# A nanobody at the aromatic pocket of a peptidylprolyl isomerase

A tryptophan, set in a helix among tyrosines and phenylalanines, marks the site on the target, a peptidylprolyl isomerase from Clupeocephala. Charged residues and a histidine-proline-glycine loop border this pocket. The binder is a 116-residue nanobody. All structures and effects on binding are computed predictions, not measurements.

Target sequence: MGVEIETITPGDGRTFPKKGQTCVVHYVGSLTDGRKFDSSRDRDKPFRFKIGKQEVIRGWEEGVVQMSVGQRAKLTCSPDYAYGNKGHPGIIPPNATLIFDVELLGLE

Starting binder: QLQLVESGGGLVQAGGSMRLSCAASGSSDYPYAGWHRQAPGKQRELVAAILGGLTYYDDSVKGRFTISRDNTKNTVYLQMNSLKVEDTAVYYCARSRGLSPNEEYWGQGTQVTVSS

Here is the predicted structure of the unmutated complex.
């Protein structure tokens, strides 16, 4: 279990996130039944986080670090790599597998 | 840093309505918002939350409270209708970044007092 990565669009194959860098992404997050729970694309504003600082769920920490700049991929995060048996307060149900369409736009 | 300012609280008669606001200042990629309340002698409890197209309401407030947000003002609202004395509490706004495992920022709280 963990995070599975399926490439939609290849990246440059050489520019990968390093711990402490800010990743700039677009993403769409869905439950396994297709319901979208979040989307930076709907807000038309890229999402920024520092990789390796536990600012995001484990599936992203381990998945996005394997992506190169320009890559768009589907990340499938098992519950233990997402919000586990507790879920996220009020929004993500317990034991939810999460599916993300993530595009790594750049590093800062 | 994200700063949160709650406003809109005060005294209201039972059956009345009140709208709380949670304005965020600073650069913000904080799409999750939750309203919590803490009544005297009780633990803080989540009453409503919003992320993307999903909303959550505690059973005690369903049909009476509505959470919403205005992204142009970076402000989250809690509309409280048909207020009851048991809704009396300090209400706190919490925000977090997308995919954050926890609430990251909290407001100072605003008192709501519902009189009979």
């Amino acid at each position: 279990m963990g995070v599975e990565i399926e490439t939609i669009t290849p990246g440059d194959g050489r520019t990968f996130p390093k711990k402490g860098q800010t990743c700039v992404v677009h993403y769409v997050g869905s439950l396994t039944d297709g319901r979208k729970f979040d989307s930076s694309r709907d807000r038309d504003k890229p999402f920024r986080f520092k990789i390796g600082k536990q600012e995001v769920i484990r599936g992203w920490e381990e998945g996005v670090v394997q992506m190169s700049v320009g890559q768009r991929a589907k990340l499938t995060c098992s519950p233990d790599y997402a919000y586990g048996n507790k879920g996220h307060p009020g929004i993500i149900p317990p034991n939810a597998t999460l599916i993300f369409d993530v595009e790594l736009l750049g590093l800062e | 840093q994200l700063q949160l300012v709650e406003s809109g609280g005060g005294l209201v008669q039972a059956g009345g309505s009140m709208r709380l606001s949670c304005a965020a200042s600073g650069s913000s990629d904080y799409p999750y918002a939750g309203w919590h309340r803490q009544a005297p002698g009780k633990q803080r409890e989540l009453v409503a939350a919003i992320l993307g197209g999903l909303t959550y309401y505690d059973d005690s407030v369903k049909g009476r409270f509505t959470i919403s947000r205005d992204n142009t003002k970076n402000t989250v609202y809690l509309q409280m209708n048909s207020l009851k004395v048991e809704d009396t509490a300090v209400y706190y706004c919490a925000r977090s970044r997308g995919l954050s495992p926890n609430e990251e920022y909290w407001g100072q709280g605003t008192q709501v007092t519902v009189s009979s």

Numbering is sequential along each chain rather than by an antibody scheme, and residues are the binder's unless assigned to the target. At the start, CDR3 places L99 against target W60, CDR2 covers target F37 and I91, and CDR1 reaches target R43, K45 and the H88–I92 loop.

## CDR3 and the pocket rim

Step 1. The binder bearing G98P/L99I is predicted to engage the target more tightly than the starting design does. In CDR3, G98 only grazes the surface, whereas proline rests against target F37 and D38 and forms a backbone hydrogen bond to target Y83. I99 keeps leucine's contacts with target W60 and F100 and adds target Y27 and F47. A stiffer loop and a better-filled pocket may both contribute, and both edits are carried forward.

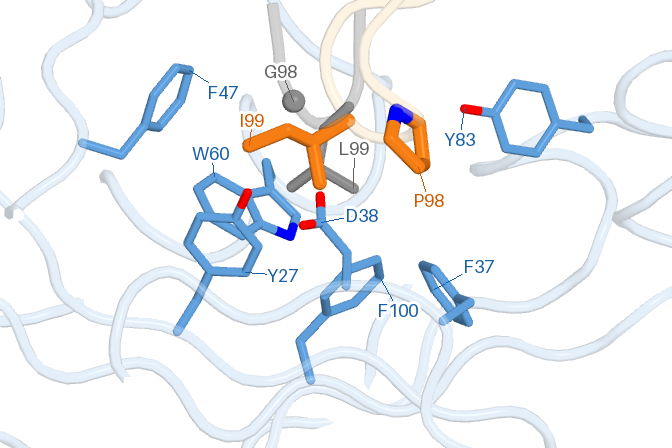
G98P/L99I near target F37, W60 and Y83, with old side chains gray, new ones orange and target residues blue. These views use one predicted model apiece and draw its polar contacts as dashes; the discussion ignores those that don't recur across predictions.

Step 2. The expected effect of E103L is stronger binding. This CDR3 glutamate has no steady partner, while leucine lies against target P89. A nonpolar side chain plausibly suits the proline ring better, although contacts also shift elsewhere. The edit is kept.

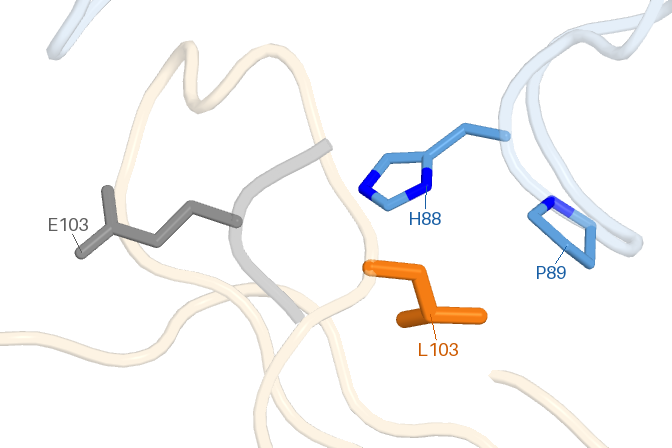
E103L beside target H88 and P89, with the old binder laid onto the new pose.

Step 3. The mutant D29P/Y56H/S96T is computed to be roughly affinity-neutral. In CDR1, proline gives up the salt bridges from D29 to target R43 and K45. H56 in CDR2 meets target G90 as tyrosine does, and T96 in CDR3 packs against target H88, which serine only brushes. Gains and losses may cancel, and the best design so far is unchanged.

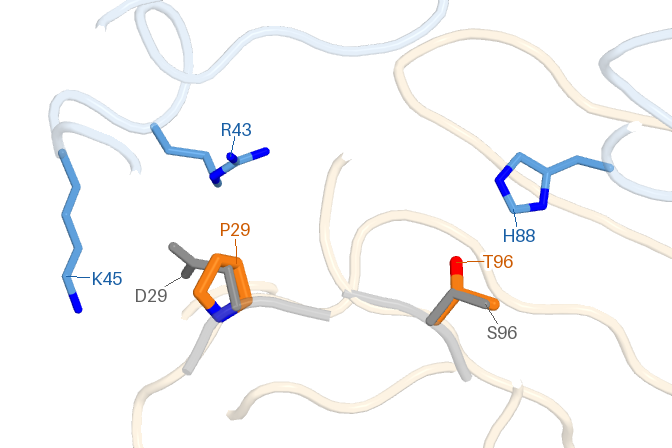
D29P/S96T with target R43, K45 and H88.

Step 4. With P31A/S96T/S100N, the binder is predicted to hold the target more tightly than the best design so far does. T96 again meets target H88, and N100 hydrogen-bonds to the target E55 backbone, replacing serine's backbone bond to target Y83. In CDR1, alanine loosens proline's contact with target D38. The new contacts may outweigh the losses, but no edit can be credited alone. All three are carried forward.

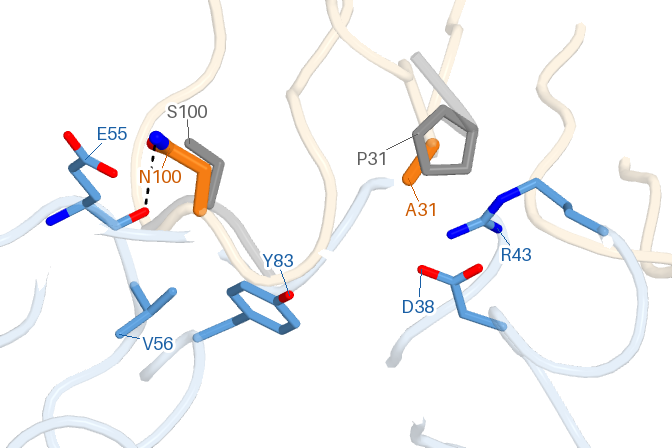
P31A/S100N with target D38, E55 and Y83.

Step 5. The modelled effect of I99L/N100S, which restores two starting residues, is weaker binding. Leucine touches the same pocket residues as isoleucine, but serine loses the hydrogen bond to the target E55 backbone. That loss is a plausible cause, though the altered branching at position 99 could also matter.

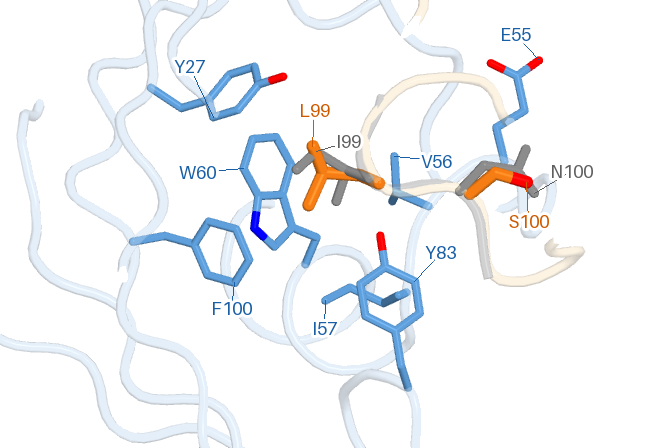
I99L/N100S with target E55, I57 and W60.

## The pocket and its wall at target F37

Step 6. L51F is classed as affinity-reducing in the prediction. L51 in CDR2 nestles among target F37, H88, I91 and I92. Phenylalanine keeps these partners and adds target D38, so lost contacts do not explain the result. The rigid ring may simply fit less well.

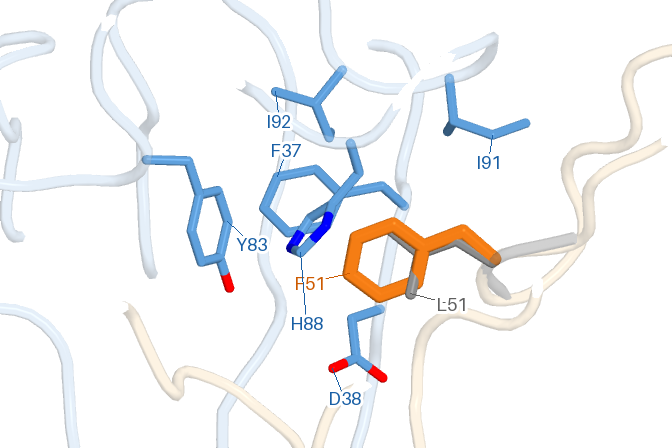
L51F among target F37, D38, H88, I91 and I92.

Step 7. The binder bearing D29E/L51I/P98L is predicted to engage far less tightly than the best design so far, and it cannot be placed reliably on the target. The edits lengthen the acid paired with target R43 and K45, move a branch point beside target F37, and remove the proline against target F47. Their effects cannot be separated here.

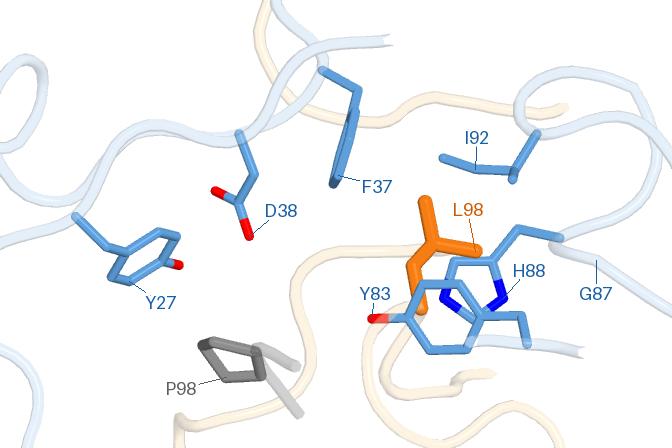
P98L near target Y27, F37 and Y83, with the variant laid onto the earlier design's pose.

Step 8. The expected effect of Y56I/P98M is much weaker binding. The aromatic ring over target G90 is removed, and a flexible chain replaces the CDR3 proline. No dependable structure emerges, so a loss of loop rigidity is only a possible explanation.

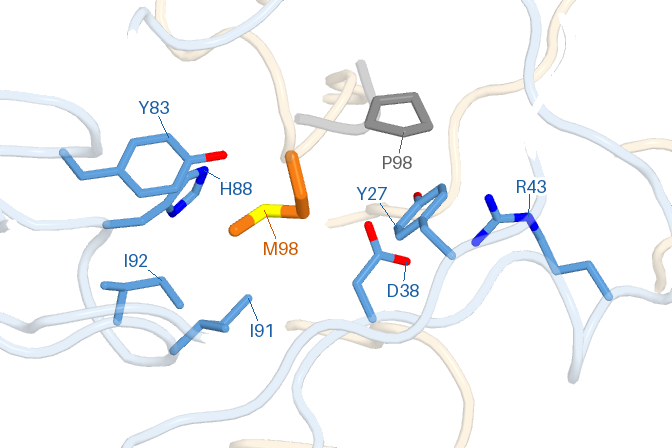
P98M near target Y27, D38 and Y83.

Step 9. The mutant P98L/I99N is computed to be strongly affinity-reducing, and its position on the target is uncertain. Besides losing the proline, it puts a polar amide where isoleucine meets target Y27, F47, W60 and F100. Burying an amide among these rings would probably cost hydration with little in return.

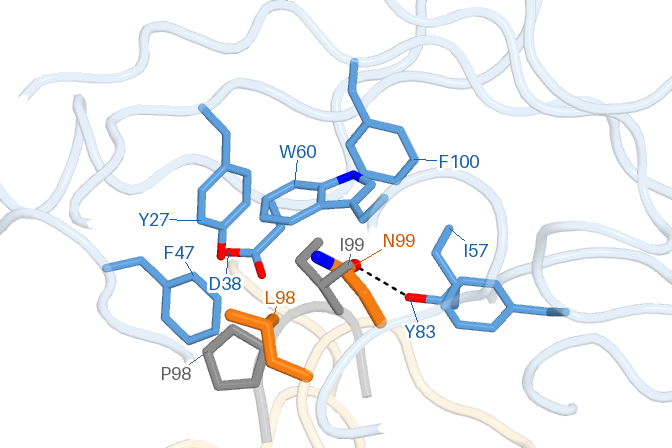
P98L/I99N with target Y27, F47, W60 and F100.

Step 10. With I99P/N100V, the binder is predicted to grip far less tightly than the best design so far. P99 keeps the backbone hydrogen bond to target I57 but no longer packs against target V56, I57 or F100. Valine cannot reproduce asparagine's bond to target E55. An underfilled pocket and the missing polar link are both likely contributors.

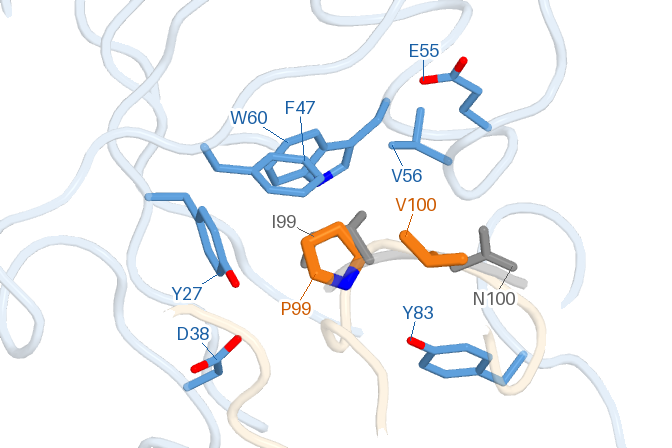
I99P/N100V with target F47, E55, V56 and W60.

Step 11. The modelled effect of A31H/T96L/P98W is much weaker binding. H31 gains a hydrogen bond to target R43, and L96 stays on target H88. W98 trades proline's contact with target F47 for target Y27, F37, D38, Y83 and I92. Meanwhile Y32 stops packing against target P89, which suggests that the added bulk disturbs the neighbouring fit.

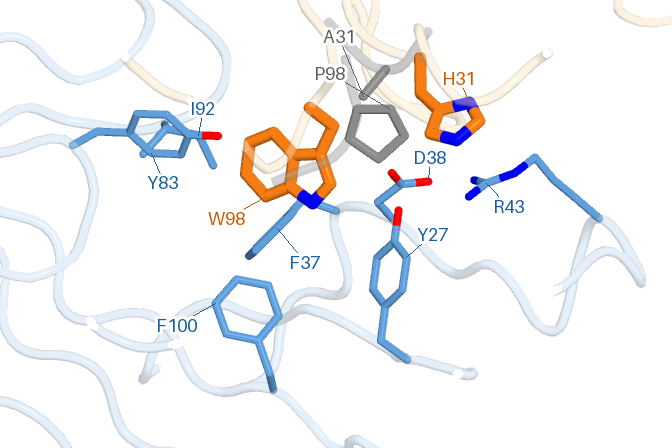
A31H/P98W with target F37, D38, R43 and Y83.

## The target's H88–I92 loop and its surroundings

Step 12. L51W/T96I is predicted to be strongly affinity-reducing. Tryptophan retains leucine's partners and adds hydrogen bonds to target D38 and the target F37 backbone, while I96 remains on target H88. However, Y32 loses both its packing and its hydrogen bond with target P89. The larger residues may push the binder off that loop.

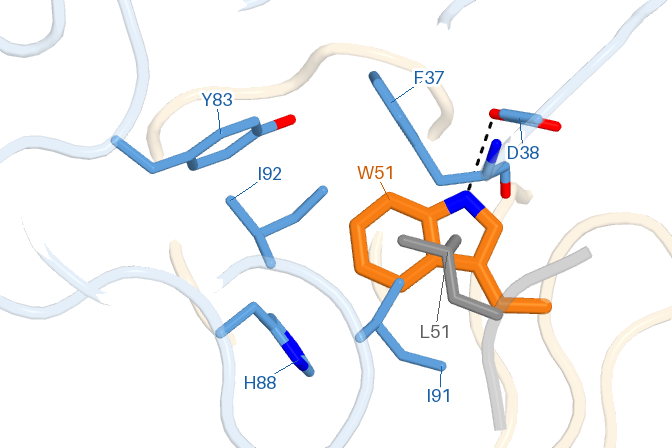
L51W among target F37, D38, H88 and I91.

Step 13. The binder bearing T55E/Y56H/P101Y is expected to engage far less tightly than the best design so far. In CDR2, E55 finds no steady partner where threonine skims target I91, and H56 stays on target G90. In CDR3, P101 lies against target V56 and I57, but tyrosine instead reaches target F37, Y83, H88 and I92. Y32 also loses target P89, so a rearranged interface may be responsible.

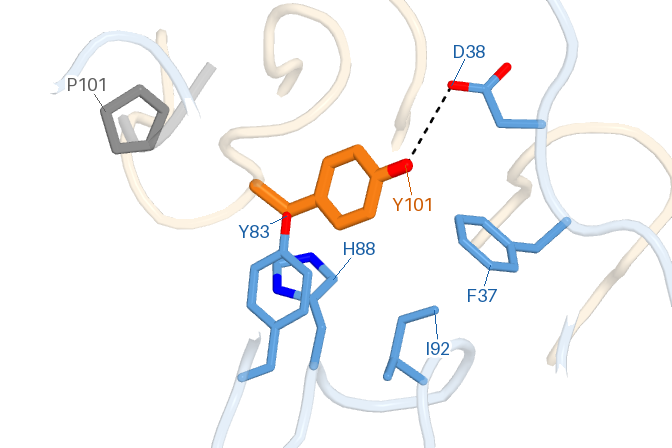
P101Y near target F37, Y83 and H88, with the old binder laid onto the new pose.

Step 14. The predicted effect of Y56N is weaker binding. Asparagine still touches target G90 and even adds a hydrogen bond to its backbone, so local contacts offer no clear explanation. A flat ring may cover the glycine better, which would fit the apparent tolerance of histidine in step 3.

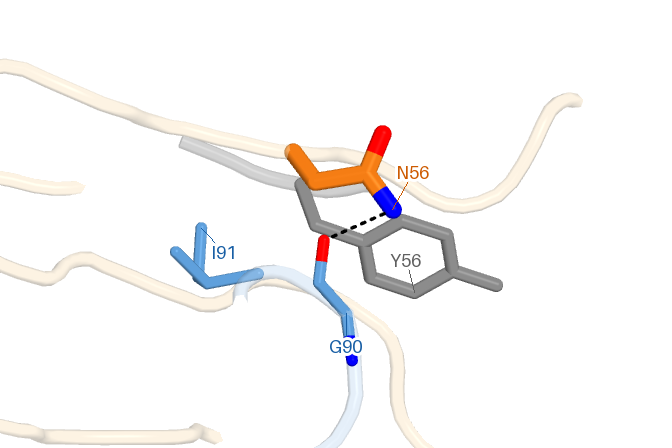
Y56N beside target G90 and I91.

Step 15. The mutant L51A/N100S is computed to be affinity-reducing. Alanine reaches only target I91, giving up target F37, H88 and I92. Serine exchanges the bond to target E55 for a backbone bond to target Y83. Either change could account for the decline, and N100S is shared with step 5.

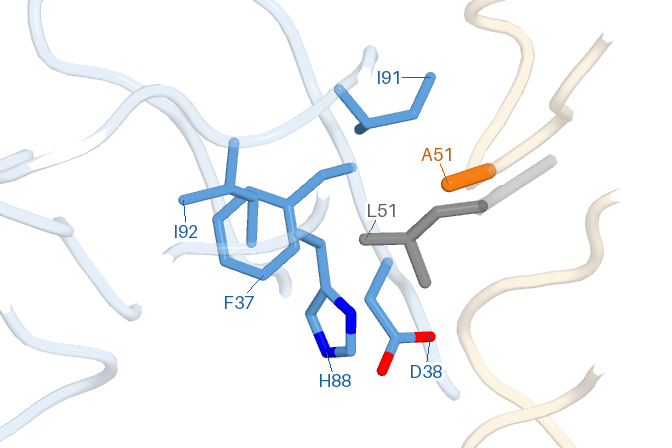
L51A among target F37, H88, I91 and I92.

Step 16. With T96H/I99W/P101Y, the binder is predicted to hold far less tightly than the best design so far. Three compact CDR3 residues, which meet target H88, the pocket, and target V56 and I57, become aromatic. Crowding is plausible, but the modelled complex is too uncertain to show new contacts.

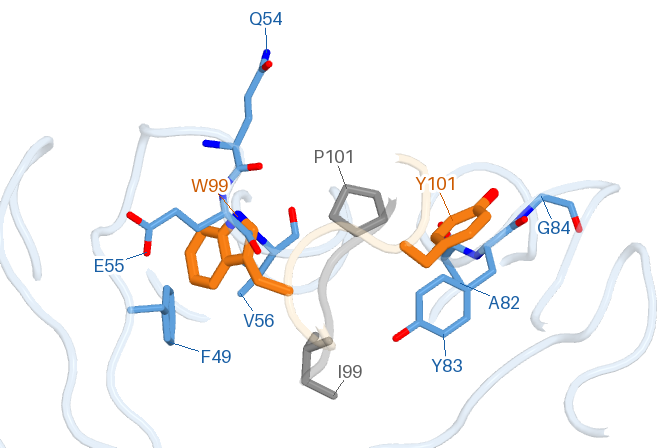
I99W/P101Y near target E55, V56 and Y83, with the variant laid onto the earlier design's pose.

Step 17. The expected effect of L51I alone is much weaker binding. Isoleucine keeps target F37 and I91 and gains target D38, but loses target H88 and I92. Y32 also parts from target P89, and A49 from target I91. Since the two side chains are isomers, the cause appears to be shape, with branching next to the backbone unsettling a wider patch.

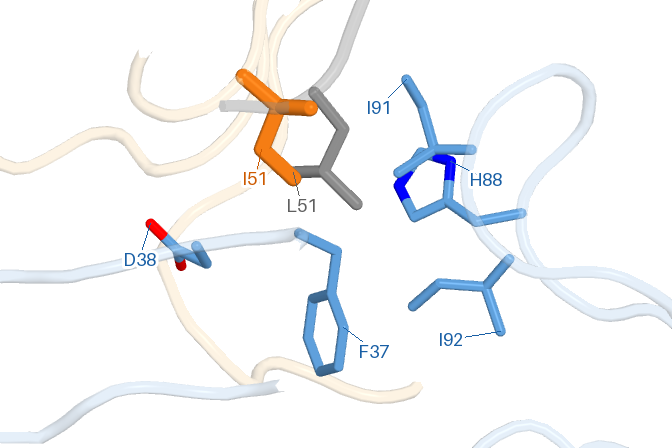
L51I among target F37, D38, H88, I91 and I92.

Step 18. Y32F is classed as affinity-reducing in the prediction. Removing the hydroxyl from this CDR1 tyrosine abolishes its hydrogen bond to the target P89 backbone. The ring stays on target H88 but leaves target P89 and I91, so the hydroxyl probably helps position it. A new bond from T96 to target H88 does not compensate.

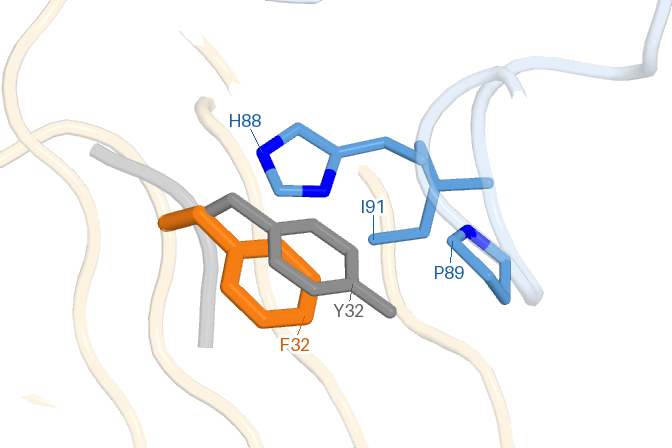
Y32F beside target H88, P89 and I91.

Step 19. The binder bearing L51M/Y56I/N100H is predicted to engage far less tightly than the best design so far. Methionine loses target H88 and I92, I56 still touches target G90, and histidine leans on target E55 without asparagine's hydrogen bond. Y32 again loses target P89. The pattern resembles that of L51I, although any of the edits may contribute.

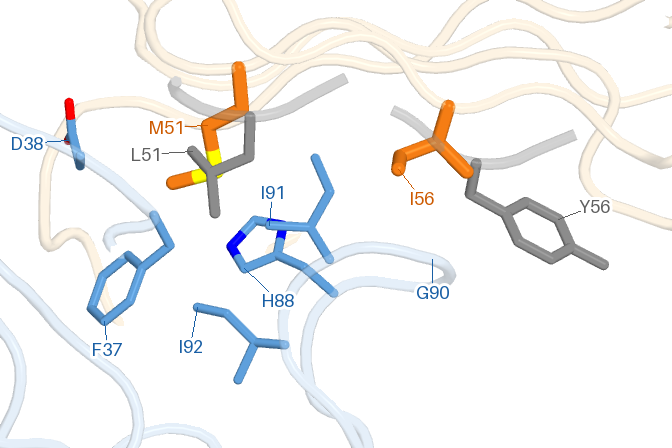
L51M/Y56I with target F37, H88, G90 and I91.

## The whole interface

The best design overall comes from step 4 and carries P31A/S96T/G98P/L99I/S100N/E103L. It is predicted to bind far better than the start, with moderate confidence in its modelled interface.

Final binder: QLQLVESGGGLVQAGGSMRLSCAASGSSDYAYAGWHRQAPGKQRELVAAILGGLTYYDDSVKGRFTISRDNTKNTVYLQMNSLKVEDTAVYYCARTRPINPNLEYWGQGTQVTVSS

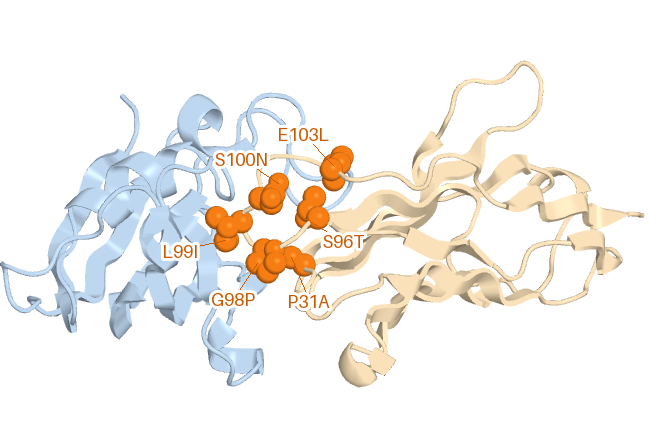
The final complex, with the target pale blue, the binder pale orange and side chains that differ from the start as orange spheres.

In the pocket around target W60, the predictions favor a medium-sized aliphatic residue, I99, whose backbone pairs with target I57. They favor prolines at 98 and 101, probably to shape CDR3, and an asparagine at 100 that bonds to the target E55 backbone. These preferences all come from combined edits.

Along the target's H88–I92 loop, single edits give firmer evidence. The predictions favor leucine at 51, tyrosine with its hydroxyl at 32, tyrosine over asparagine at 56, and leucine over glutamate at 103. T96 against target H88 and D29 between target R43 and K45 complete the interface, though their individual worth is unresolved.

The predictions disfavor every tested replacement of L51, along with combinations that remove the CDR3 prolines or put asparagine, proline or tryptophan at 99. Above all, they argue against gaining contacts through bulk at the expense of the fit between Y32 and target P89.